# Substitutions in an antibody Fv against a bacterial cyclic nucleotide-binding domain-containing protein

Target, a bacterial cyclic nucleotide-binding domain-containing protein (residues unprefixed): MIDLLYIRDEETHPDGTIIFEEGGFSDWVYVIMEGEVKVSKNTPKGKVTVAKLGEGDFIGELEFLDLGKEARSATVAAVGPVKLGVLDRDKLRREYDSLSPDFRKIIRTVVQRLRRITVQAASLASS

Starting Fv (heavy chain H: and light chain L:, each numbered sequentially): VH: EVQLVESGGGLVQPGRSLRLSCAASGFTFSKFSMHWARQVPGKGLEWVSGIHWLFNLIEYADSVKGRFAMSRDNAKNSLYLEMNSLRTEDTALYYCAKQPRLRSSDSDDDRDVWGQGTTVTVSS VL: DIQMTQSPSSLSASVGDRVTITCRASQSIRYSLSWYQQKPGKAPKLLINSFGTLASGVPPWFSGSGSGTDFTLTISSLQPEDFATYYCQQYRLRIWTFGQGTKVEIK

Modelled complex:
């Protein structure tokens, strides 16, 4: 049992729904309550799936953690029907702002490294 | 075979308590959200409470909030409803129900299942 | 609070008739609606799941349509075994809300 109380809304989507696209500017955070999504990136050789995420996984957290300063790092789409919990951004922001400045710097470093690794993974998968 | 078997119903006086149990078999209990619903004979269905399978999230109908407590024990494949401060309007047939997943399927994991119900009568 | 208004409360029909039952949500529930059938003395049975999907073993003369706030269950050619009470049910936000039911009786 995951003890998560920040879910403000729920969205149910049919197969193939684009939850958000690479290059878009949004910072909604979701948790997968049922079903699966796939994560893909555009490469010069076409679109490449870099991950599949399932129940309990978060999506959109990177854009939230960098305070919306970067575009969506990847496209996230439903694989079969999916139910998403939509997290309360105001509550999450208050939690983030309550962290020490040094801890926020550590988080941002991790986010930047994950963005770089995702790009590298997409490049490798397209070769 | 997927089965839900409710027990613990009976006749009680107003203001008293009962504990309902629901024994589940034939499916991976921990992977499914579970619900209690009730029905007065000849009347419509009324949802009572639900518990999410993955997250620690429990919801109650307004009519029972603060009086009923739902819980689950995944190790025992069991669902519980503790009913306190019972009222005459709580008199009904109580069903345990497995919420189906979004994907339609012939598998027992993806089918809705309801028990046969257990009768609760609240009467002086 | 999401309220579900089901119409009609009852109807009489003959075998072979097309029957339409409607359900309206007080606010958008998107695709989070199911239809149930209940016969006397029996537990409810799922007919239509999200997105209008027929549940396993449900005859092809049942169909569901709609999204958002307005939903329809259609029985394209009523059969003798279809005389029952039908419920719509929303399940958005981890709660269930049933419509009041529609009793379908033989004329």
């Amino acid at each position: 049992m995951i003890d998560l109380l920040y879910i403000r809304d729920e969205e149910t989507h049919p197969d193939g729904t684009i939850i958000f696209e690479e290059g878009g500017f949004s910072d909604w955070v979701y948790v997968i309550m049922e079903g699966e999504v796939k994560v893909s990136k555009n490469t010069p050789k076409g679109k490449v799936t870099v991950a599949k995420l399932g129940e309990g996984d978060f999506i959109g957290e990177l854009e939230f953690l960098d305070l919306g300063k970067e575009a969506r790092s990847a496209t996230v789409a439903a694989v079969g029907p999916v139910k998403l919990g939509v997290l309360d951004r105001d509550k999450l922001r208050r939690e983030y702002d309550s962290l020490s400045p040094d801890f926020r710097k550590i988080i941002r470093t991790v986010v930047q490294r994950l963005r770089r690794i995702t790009v590298q993974a997409a490049s490798l998968a397209s070769s | 075979e997927v089965q839900l078997v409710e027990s613990g119903g009976g006749l009680v006086q107003p203001g008293r308590s009962l504990r309902l149990s629901c024994a589940a078999s034939g499916f991976t209990f921990s992977k499914f959200s579970m619900h209690w619903a009730r029905q007065v004979p000849g009347k419509g269905l009324e949802w009572v409470s639900g518990i999410h399978w993955l997250f620690n999230l429990i919801e109650y109908a307004d009519s029972v909030k603060g009086r009923f407590a739902m819980s689950r024990d995944n190790a025992k494949n069991s669902l519980y409803l503790e009913m306190n401060s019972l009222r005459t309007e709580d008199t009904a047939l109580y069903y345990c129900a497995k919420q189906p997943r979004l994907r339609s399927s012939d598998s027992d994991d993806d089918r809705d299942v309801w028990g046969q119900g257990t009768t609760v009568t609240v009467s002086s | 609070d999401i309220q579900m208004t089901q119409s009609p409360s009852s109807l009489s029909a003959s075998v072979g008739d097309r029957v339409t039952i409607t359900c309206r949500a007080s606010q958008s529930i998107r695709y989070s609606l199911s239809w149930y059938q209940q016969k006397p003395g029996k537990a409810p049975k799922l007919l239509i799941n999200s997105f209008g999907t027929l549940a396993s073993g449900v005859p092809p003369w049942f169909s569901g349509s709609g999204s958002g706030t307005d939903f329809t269950l259609t029985i394209s050619s009523l059969q003798p075994e279809d005389f029952a009470t039908y419920y719509c049910q929303q399940y958005r936000l981890r709660i269930w809300t049933f419509g009041q039911g529609t009793k379908v009786e033989i004329k």

All structures and effects described here came from computational prediction, and none was measured.

1. H:Leu54 to Trp with L:Tyr31 to Phe was predicted to weaken binding greatly relative to the starting design, the first reference. In CDR-H2, H:Leu54 had lain against Glu55 and made a main-chain hydrogen bond with Ile2, while L:Tyr31 in CDR-L1 had rested on Pro14. The mutant could not be placed reliably on the target, so the effects of the bulkier indole and the missing hydroxyl remained unresolved.

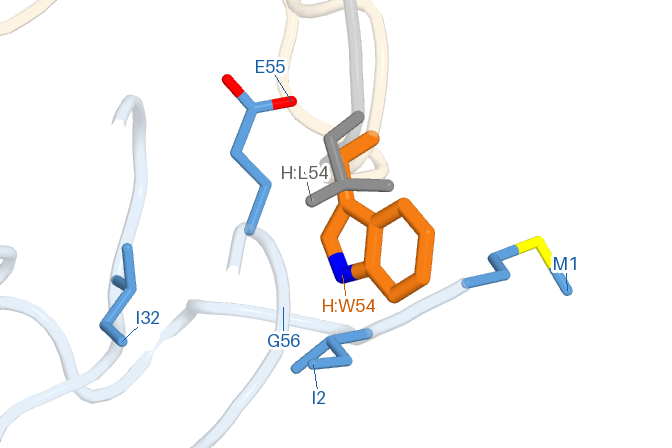
H:Leu54 to Trp near Ile2, Glu55 and Gly56, with the old side chain in gray, the new one in orange and target residues in blue. In every panel, a dashed line is a polar contact in that particular model; the text counts only contacts that most of the models share.

2. H:Leu54 to Ile with H:Leu102 to His gave a large predicted loss. H:Leu102 in CDR-H3 had nestled among Thr12, Glu34, Pro81, Val82 and Lys83, with its backbone hydrogen-bonded to Glu34. No dependable binding mode emerged. A polar ring may have suited that partly nonpolar site poorly, although the β-branch at H:54 could also have contributed.

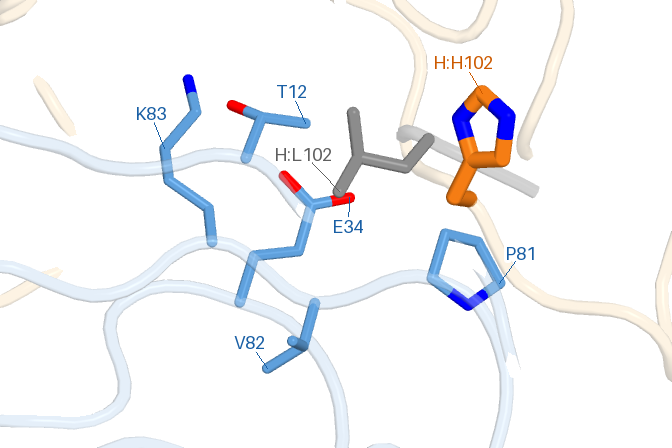
H:Leu102 to His, laid onto the reference pose, among Thr12, Glu34, Pro81, Val82 and Lys83.

3. The mutant combining H:Phe55 to Asp and H:Leu102 to Phe was expected to be a much weaker binder. H:Phe55 in CDR-H2 had covered a hydrophobic patch formed by Ile2, Leu4, Val31, Met33 and Gly56. The new complex was too uncertain to interpret, but a carboxylate would be costly to bury there, and a rigid ring might not have fitted the site of H:Leu102.

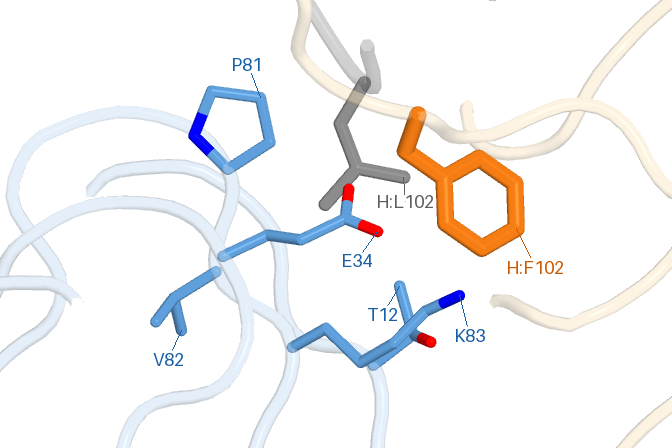
H:Leu102 to Phe beside Thr12, Glu34, Pro81, Val82 and Lys83.

4. L:Phe51 to Ala with L:Arg92 to Val was predicted to be strongly deleterious. The CDR-L2 phenylalanine had spanned Thr12, His13, Pro14 and Pro81, and the CDR-L3 arginine had formed a salt bridge with Asp9 and a hydrogen bond to the Glu10 backbone. No convincing pose was found, plausibly because alanine offered little packing surface and valine no polar group.

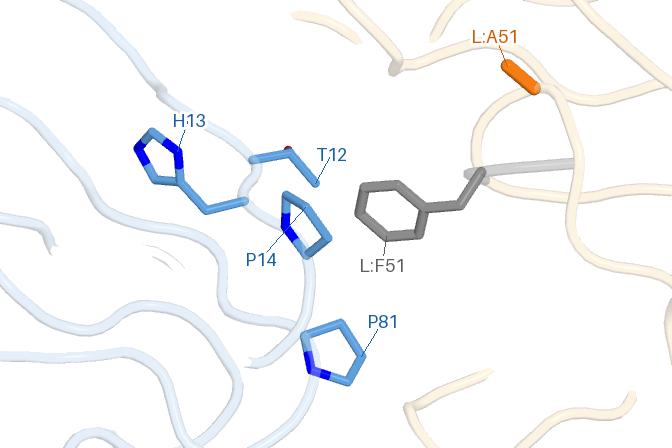
L:Phe51 to Ala, laid onto the reference pose, facing Thr12, His13, Pro14 and Pro81.

5. H:Trp53 to His with H:Asn56 to Ser was predicted to strengthen binding, and this mutant became the reference. Where tryptophan had only packed against Glu55, histidine hydrogen-bonded to it, suggesting that the acid preferred a compact polar partner. Serine preserved the main-chain hydrogen bond from H:56 to Ile2, and L:Arg94 added packing to its salt bridge with Glu10. Neither substitution was tested alone.

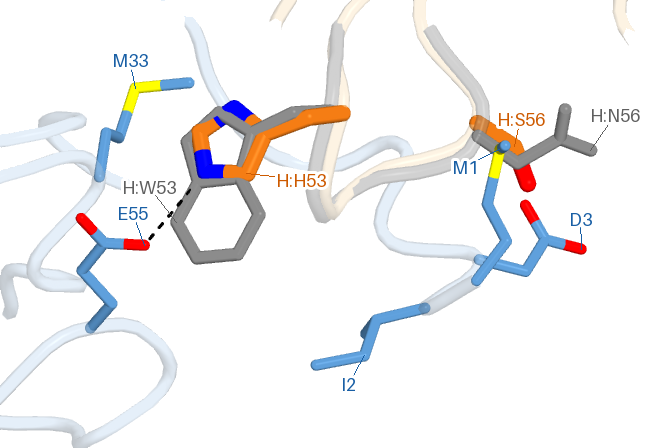
H:Trp53 to His and H:Asn56 to Ser with Ile2, Asp3, Met33 and Glu55.

6. Combining H:Leu102 to His with L:Arg94 to Asn produced a predicted loss. Histidine kept the backbone bond to Glu34 and added another hydrogen bond to it, but gave up leucine's packing. In CDR-L3, the short, neutral asparagine only grazed Glu10, the arginine's former salt-bridge partner. H:Arg101 also lost its salt bridge to Glu34. The added hydrogen bond apparently could not make up for these losses.

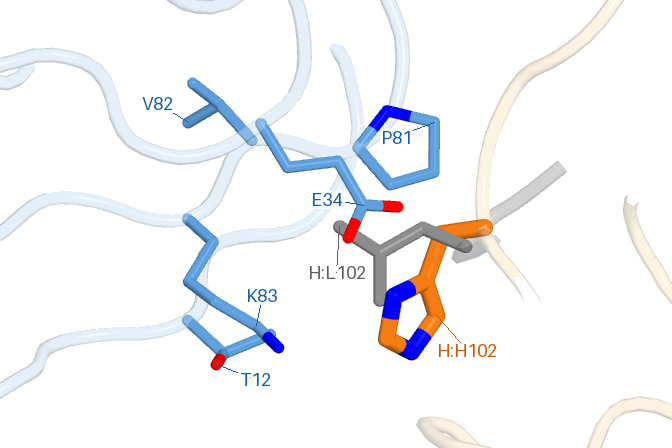
H:Leu102 to His with Glu34, Pro81, Val82 and Lys83.

7. H:Phe55 to Trp with L:Arg94 to Ile was predicted to weaken binding sharply. The indole stayed on Ile2, Leu4 and Val31 and reached Ile7, but left Met33, which L:Leu93 now touched. Isoleucine made no persistent contact with the target. As in the previous mutant, removing the positive charge opposite Glu10 was a likely cost, though the larger ring may have shared responsibility.

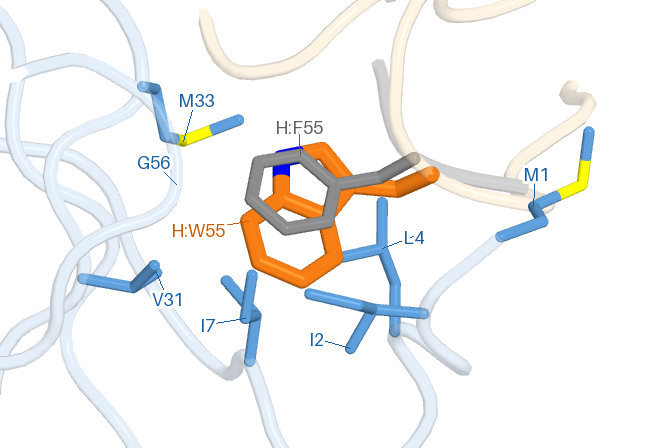
H:Phe55 to Trp among Ile2, Leu4, Ile7, Val31 and Met33.

8. With H:Arg103 to Gln and L:Leu93 to Phe, the Fv was expected to be a weaker binder. In CDR-H3, glutamine retained the packing on Pro81 but lacked arginine's hydrogen bond to the Val79 backbone, perhaps for want of reach. L:Leu93 had lain across Asp9 and Glu10, whereas phenylalanine merely brushed Asp9, so the larger side chain made less contact.

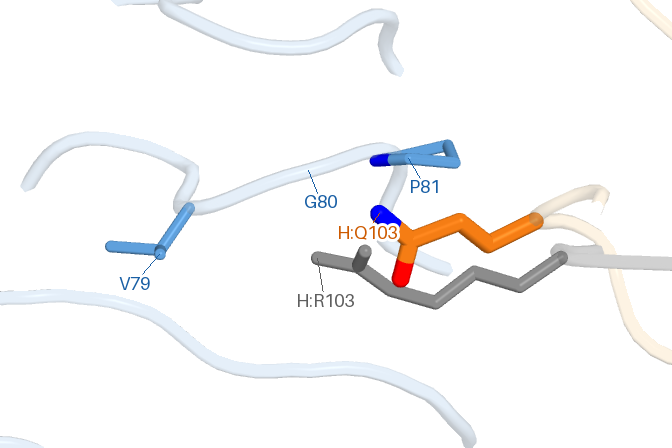
H:Arg103 to Gln beside Val79, Gly80 and Pro81.

9. H:Leu54 to Phe with H:Phe55 to Asp was predicted to be deleterious. Aspartate touched only Ile2, while the new phenylalanine kept the packing on Ile2 and Glu55 and spread onto Val31, Met33 and Gly56. The ring thus took over part of the vacated patch, which may have limited the damage. However, H:54 lost its main-chain bond to Ile2, H:His52 left Met33, L:Leu93 left Glu10, and the bridge from H:Arg101 to Glu34 broke. L:Arg30 gained packing and a salt bridge with Glu11.

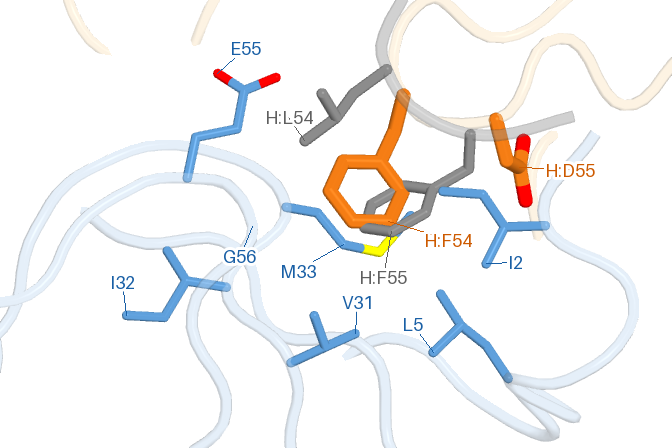
H:Leu54 to Phe and H:Phe55 to Asp near Ile2, Val31, Met33, Glu55 and Gly56.

10. A large predicted loss followed H:Phe55 to Leu with H:Arg103 to Trp. The mutant had no trustworthy pose. Leucine kept the hydrophobic character but not the flat face that had covered Ile2, Leu4, Val31 and Met33, and tryptophan may have been unable to reproduce arginine's bond to the Val79 backbone.

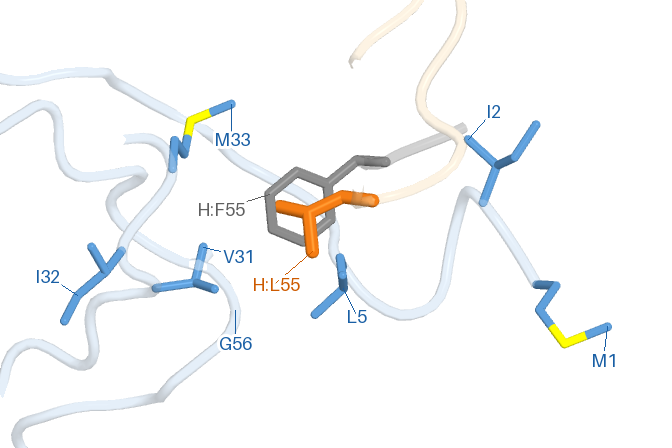
H:Phe55 to Leu near Ile2, Val31, Met33 and Gly56.

11. H:Phe55 to Ala with L:Arg94 to Pro was expected to yield a far weaker binder. Its position on the target remained undefined. Alanine presumably left the patch around Val31 and Met33 uncovered, while proline removed the charge that had paired with Glu10 and may have distorted CDR-L3.

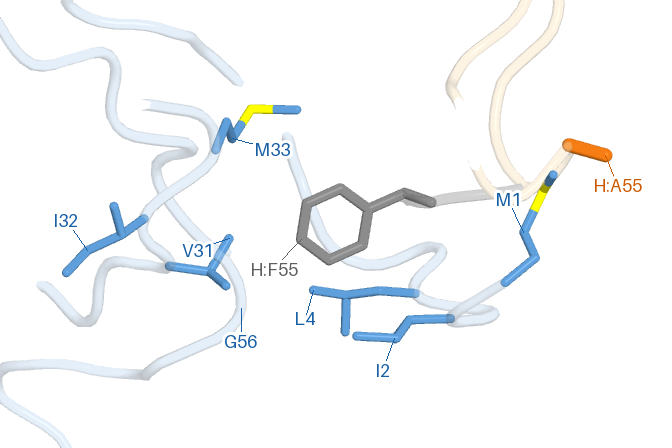
H:Phe55 to Ala, laid onto the reference pose, facing Ile2, Leu4, Val31 and Met33.

12. Pairing H:Phe55 to Val with H:Arg103 to Leu was predicted to weaken binding severely. No reliable complex was obtained. Valine was probably too short to span the hydrophobic patch, and leucine had no side-chain donor for the Val79 backbone, so greasiness alone seemed insufficient for this pair of positions.

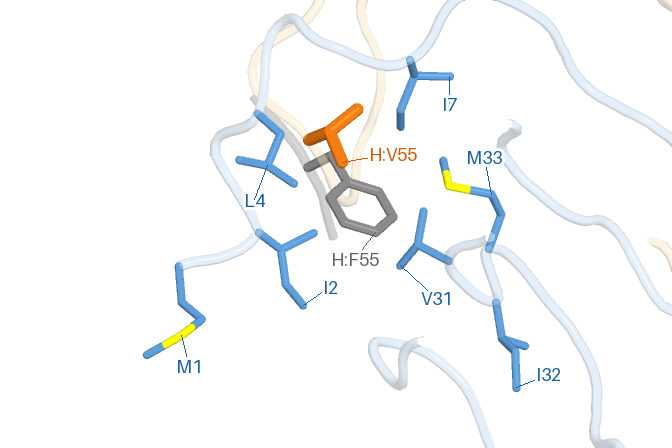
H:Phe55 to Val near Ile2, Leu4, Val31 and Met33.

13. H:Phe55 to Gly with H:Arg103 to Pro was predicted to be highly deleterious. This mutant also lacked a credible pose. The substitutions removed the ring that had packed on Met33 and its neighbors and the guanidinium near Val79. They may also have altered the loops, since glycine loosens a backbone and proline restricts it.

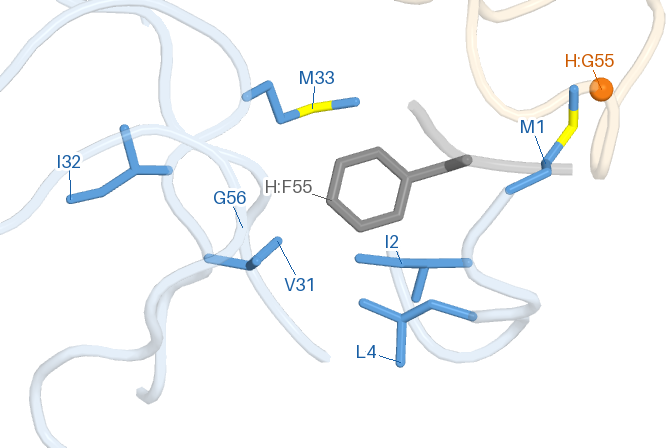
H:Phe55 to Gly, laid onto the reference pose, facing Ile2, Leu4, Val31 and Met33.

14. H:His52 to Trp with H:Leu57 to Phe, both in CDR-H2, resulted in a predicted loss. Tryptophan packed on Met33 as histidine had. Leucine had only skimmed Leu4, Ile7 and Met33, whereas phenylalanine settled against Leu4 and Leu5. These contacts did not explain the result, since the packing looked no poorer.

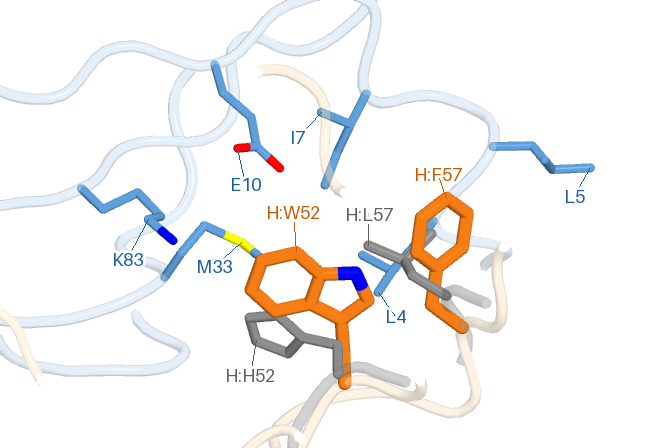
H:His52 to Trp and H:Leu57 to Phe with Leu4, Leu5, Ile7 and Met33.

15. L:Tyr91 to Glu with L:Arg92 to Tyr was predicted to be beneficial, and this mutant became the reference, retaining H:His53 and H:Ser56. In CDR-L3, L:Tyr91 had scarcely reached Lys83, but glutamate formed a salt bridge with it. L:Tyr92 replaced arginine's salt bridge to Asp9 with a hydrogen bond. H:His53 also gained packing on Glu55, and L:Tyr31 on Thr12. Matching the lysine's charge while keeping a polar partner for Asp9 was a plausible explanation, though the individual contributions were not separated.

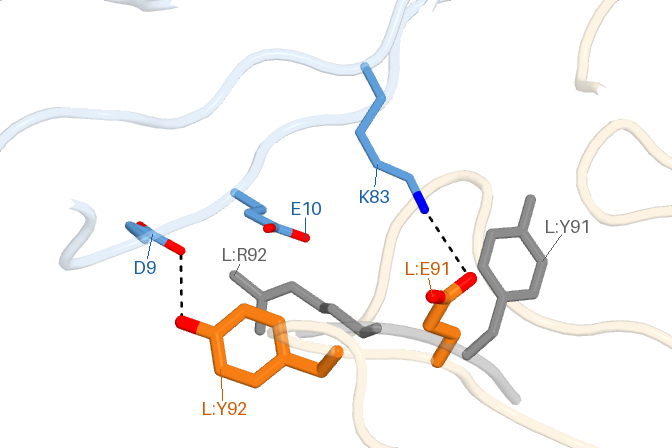
L:Tyr91 to Glu and L:Arg92 to Tyr with Asp9, Glu10 and Lys83.

16. H:Leu102 to Tyr with L:Phe51 to Tyr was predicted to weaken binding substantially. H:Tyr102 kept the backbone bond to Glu34 and the packing on Pro81, but no longer packed on Glu34, Val82 or Lys83. L:Tyr51 stayed on Thr12 and Pro81 and left His13 and Pro14, instead packing against and hydrogen-bonding to Glu34. H:Arg101 lost its packing and salt bridge with Glu34, possibly displaced by the new hydroxyl. H:His53 also lost its packing on Glu55, while L:Leu93 gained a backbone hydrogen bond to Glu10.

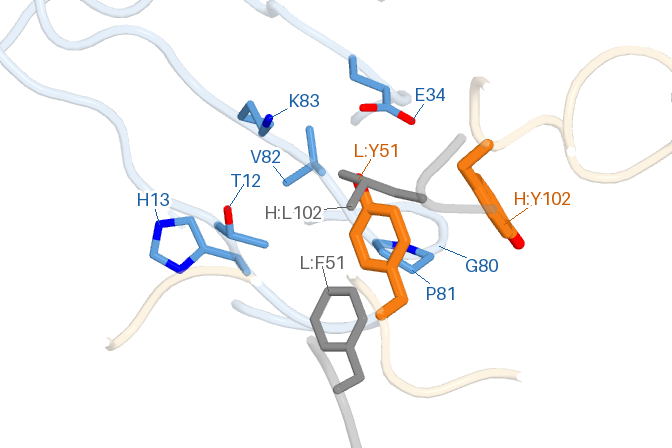
L:Phe51 to Tyr and H:Leu102 to Tyr among Thr12, His13, Glu34, Pro81, Val82 and Lys83.

17. The mutant carrying H:Phe55 to Ile and H:Leu102 to Glu was expected to be a much weaker binder. Isoleucine held Met33 but traded Ile2 and Val31 for Leu4 and Ile7. Glutamate retained only the Pro81 packing and the backbone bond to Glu34, whose own negative charge probably made it a poor neighbor. L:Leu93 again gained a backbone bond to Glu10, but H:Arg101 lost its bridge to Glu34, H:Arg103 its packing on Pro81, and L:Arg94 its packing on Glu10.

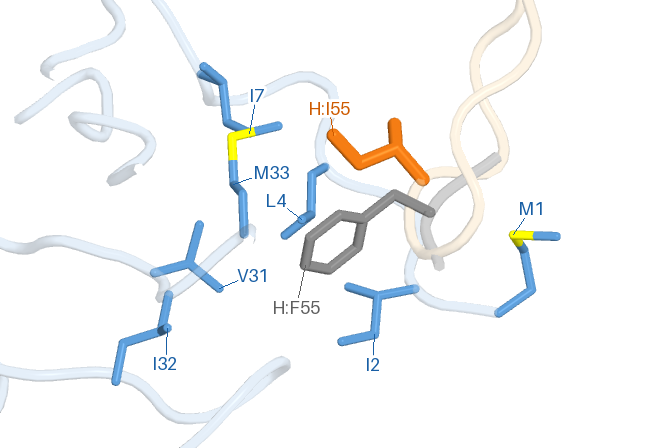
H:Phe55 to Ile among Ile2, Leu4, Ile7, Val31 and Met33.

The best design overall was mutant 15, carrying H:Trp53 to His, H:Asn56 to Ser, L:Tyr91 to Glu and L:Arg92 to Tyr. It was expected to be a much stronger binder than the starting Fv, although its interface was modelled with only moderate confidence.

Final Fv: VH: EVQLVESGGGLVQPGRSLRLSCAASGFTFSKFSMHWARQVPGKGLEWVSGIHHLFSLIEYADSVKGRFAMSRDNAKNSLYLEMNSLRTEDTALYYCAKQPRLRSSDSDDDRDVWGQGTTVTVSS VL: DIQMTQSPSSLSASVGDRVTITCRASQSIRYSLSWYQQKPGKAPKLLINSFGTLASGVPPWFSGSGSGTDFTLTISSLQPEDFATYYCQQEYLRIWTFGQGTKVEIK

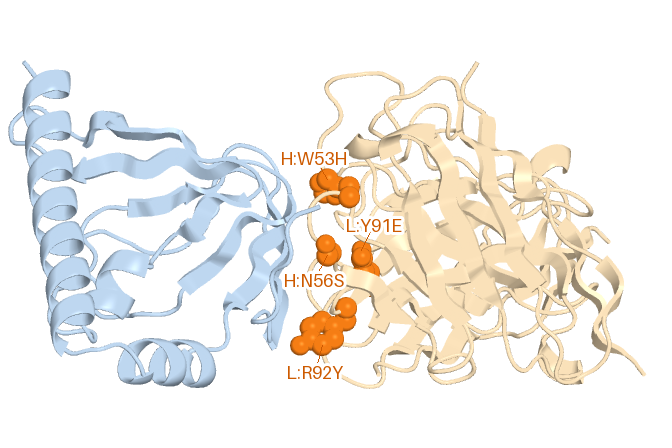
The final complex, with the target in pale blue, the Fv in pale orange and side chains that differ from the start as orange spheres.

The predictions favored keeping the hydrophobic anchors: H:Phe55 on Ile2, Val31 and Met33; H:Leu102 against Glu34, Pro81, Val82 and Lys83; and L:Phe51 across Thr12, His13, Pro14 and Pro81. Every mutant that changed one of these, or the supporting H:Leu54, H:Arg103 or L:Leu93, gave a predicted loss. Because substitutions always came in pairs, the case for any single residue remained an inference.

Around those anchors, the predictions favored complementary polar side chains: H:Arg101 bridging Glu34 and Glu55, L:Arg94 opposite Glu10, an acid at L:91 for Lys83, and hydrogen-bonding rings at H:53 for Glu55 and L:92 for Asp9. A small serine at H:56, which lay against Asp3 in the final model, accompanied the H:53 change. They argued against charged, aliphatic or oversized replacements at H:55, rings or acids at H:102, removing the charge at L:94, and adding bulk or hydrogen bonds at the expense of existing packing and the salt bridge to Glu34.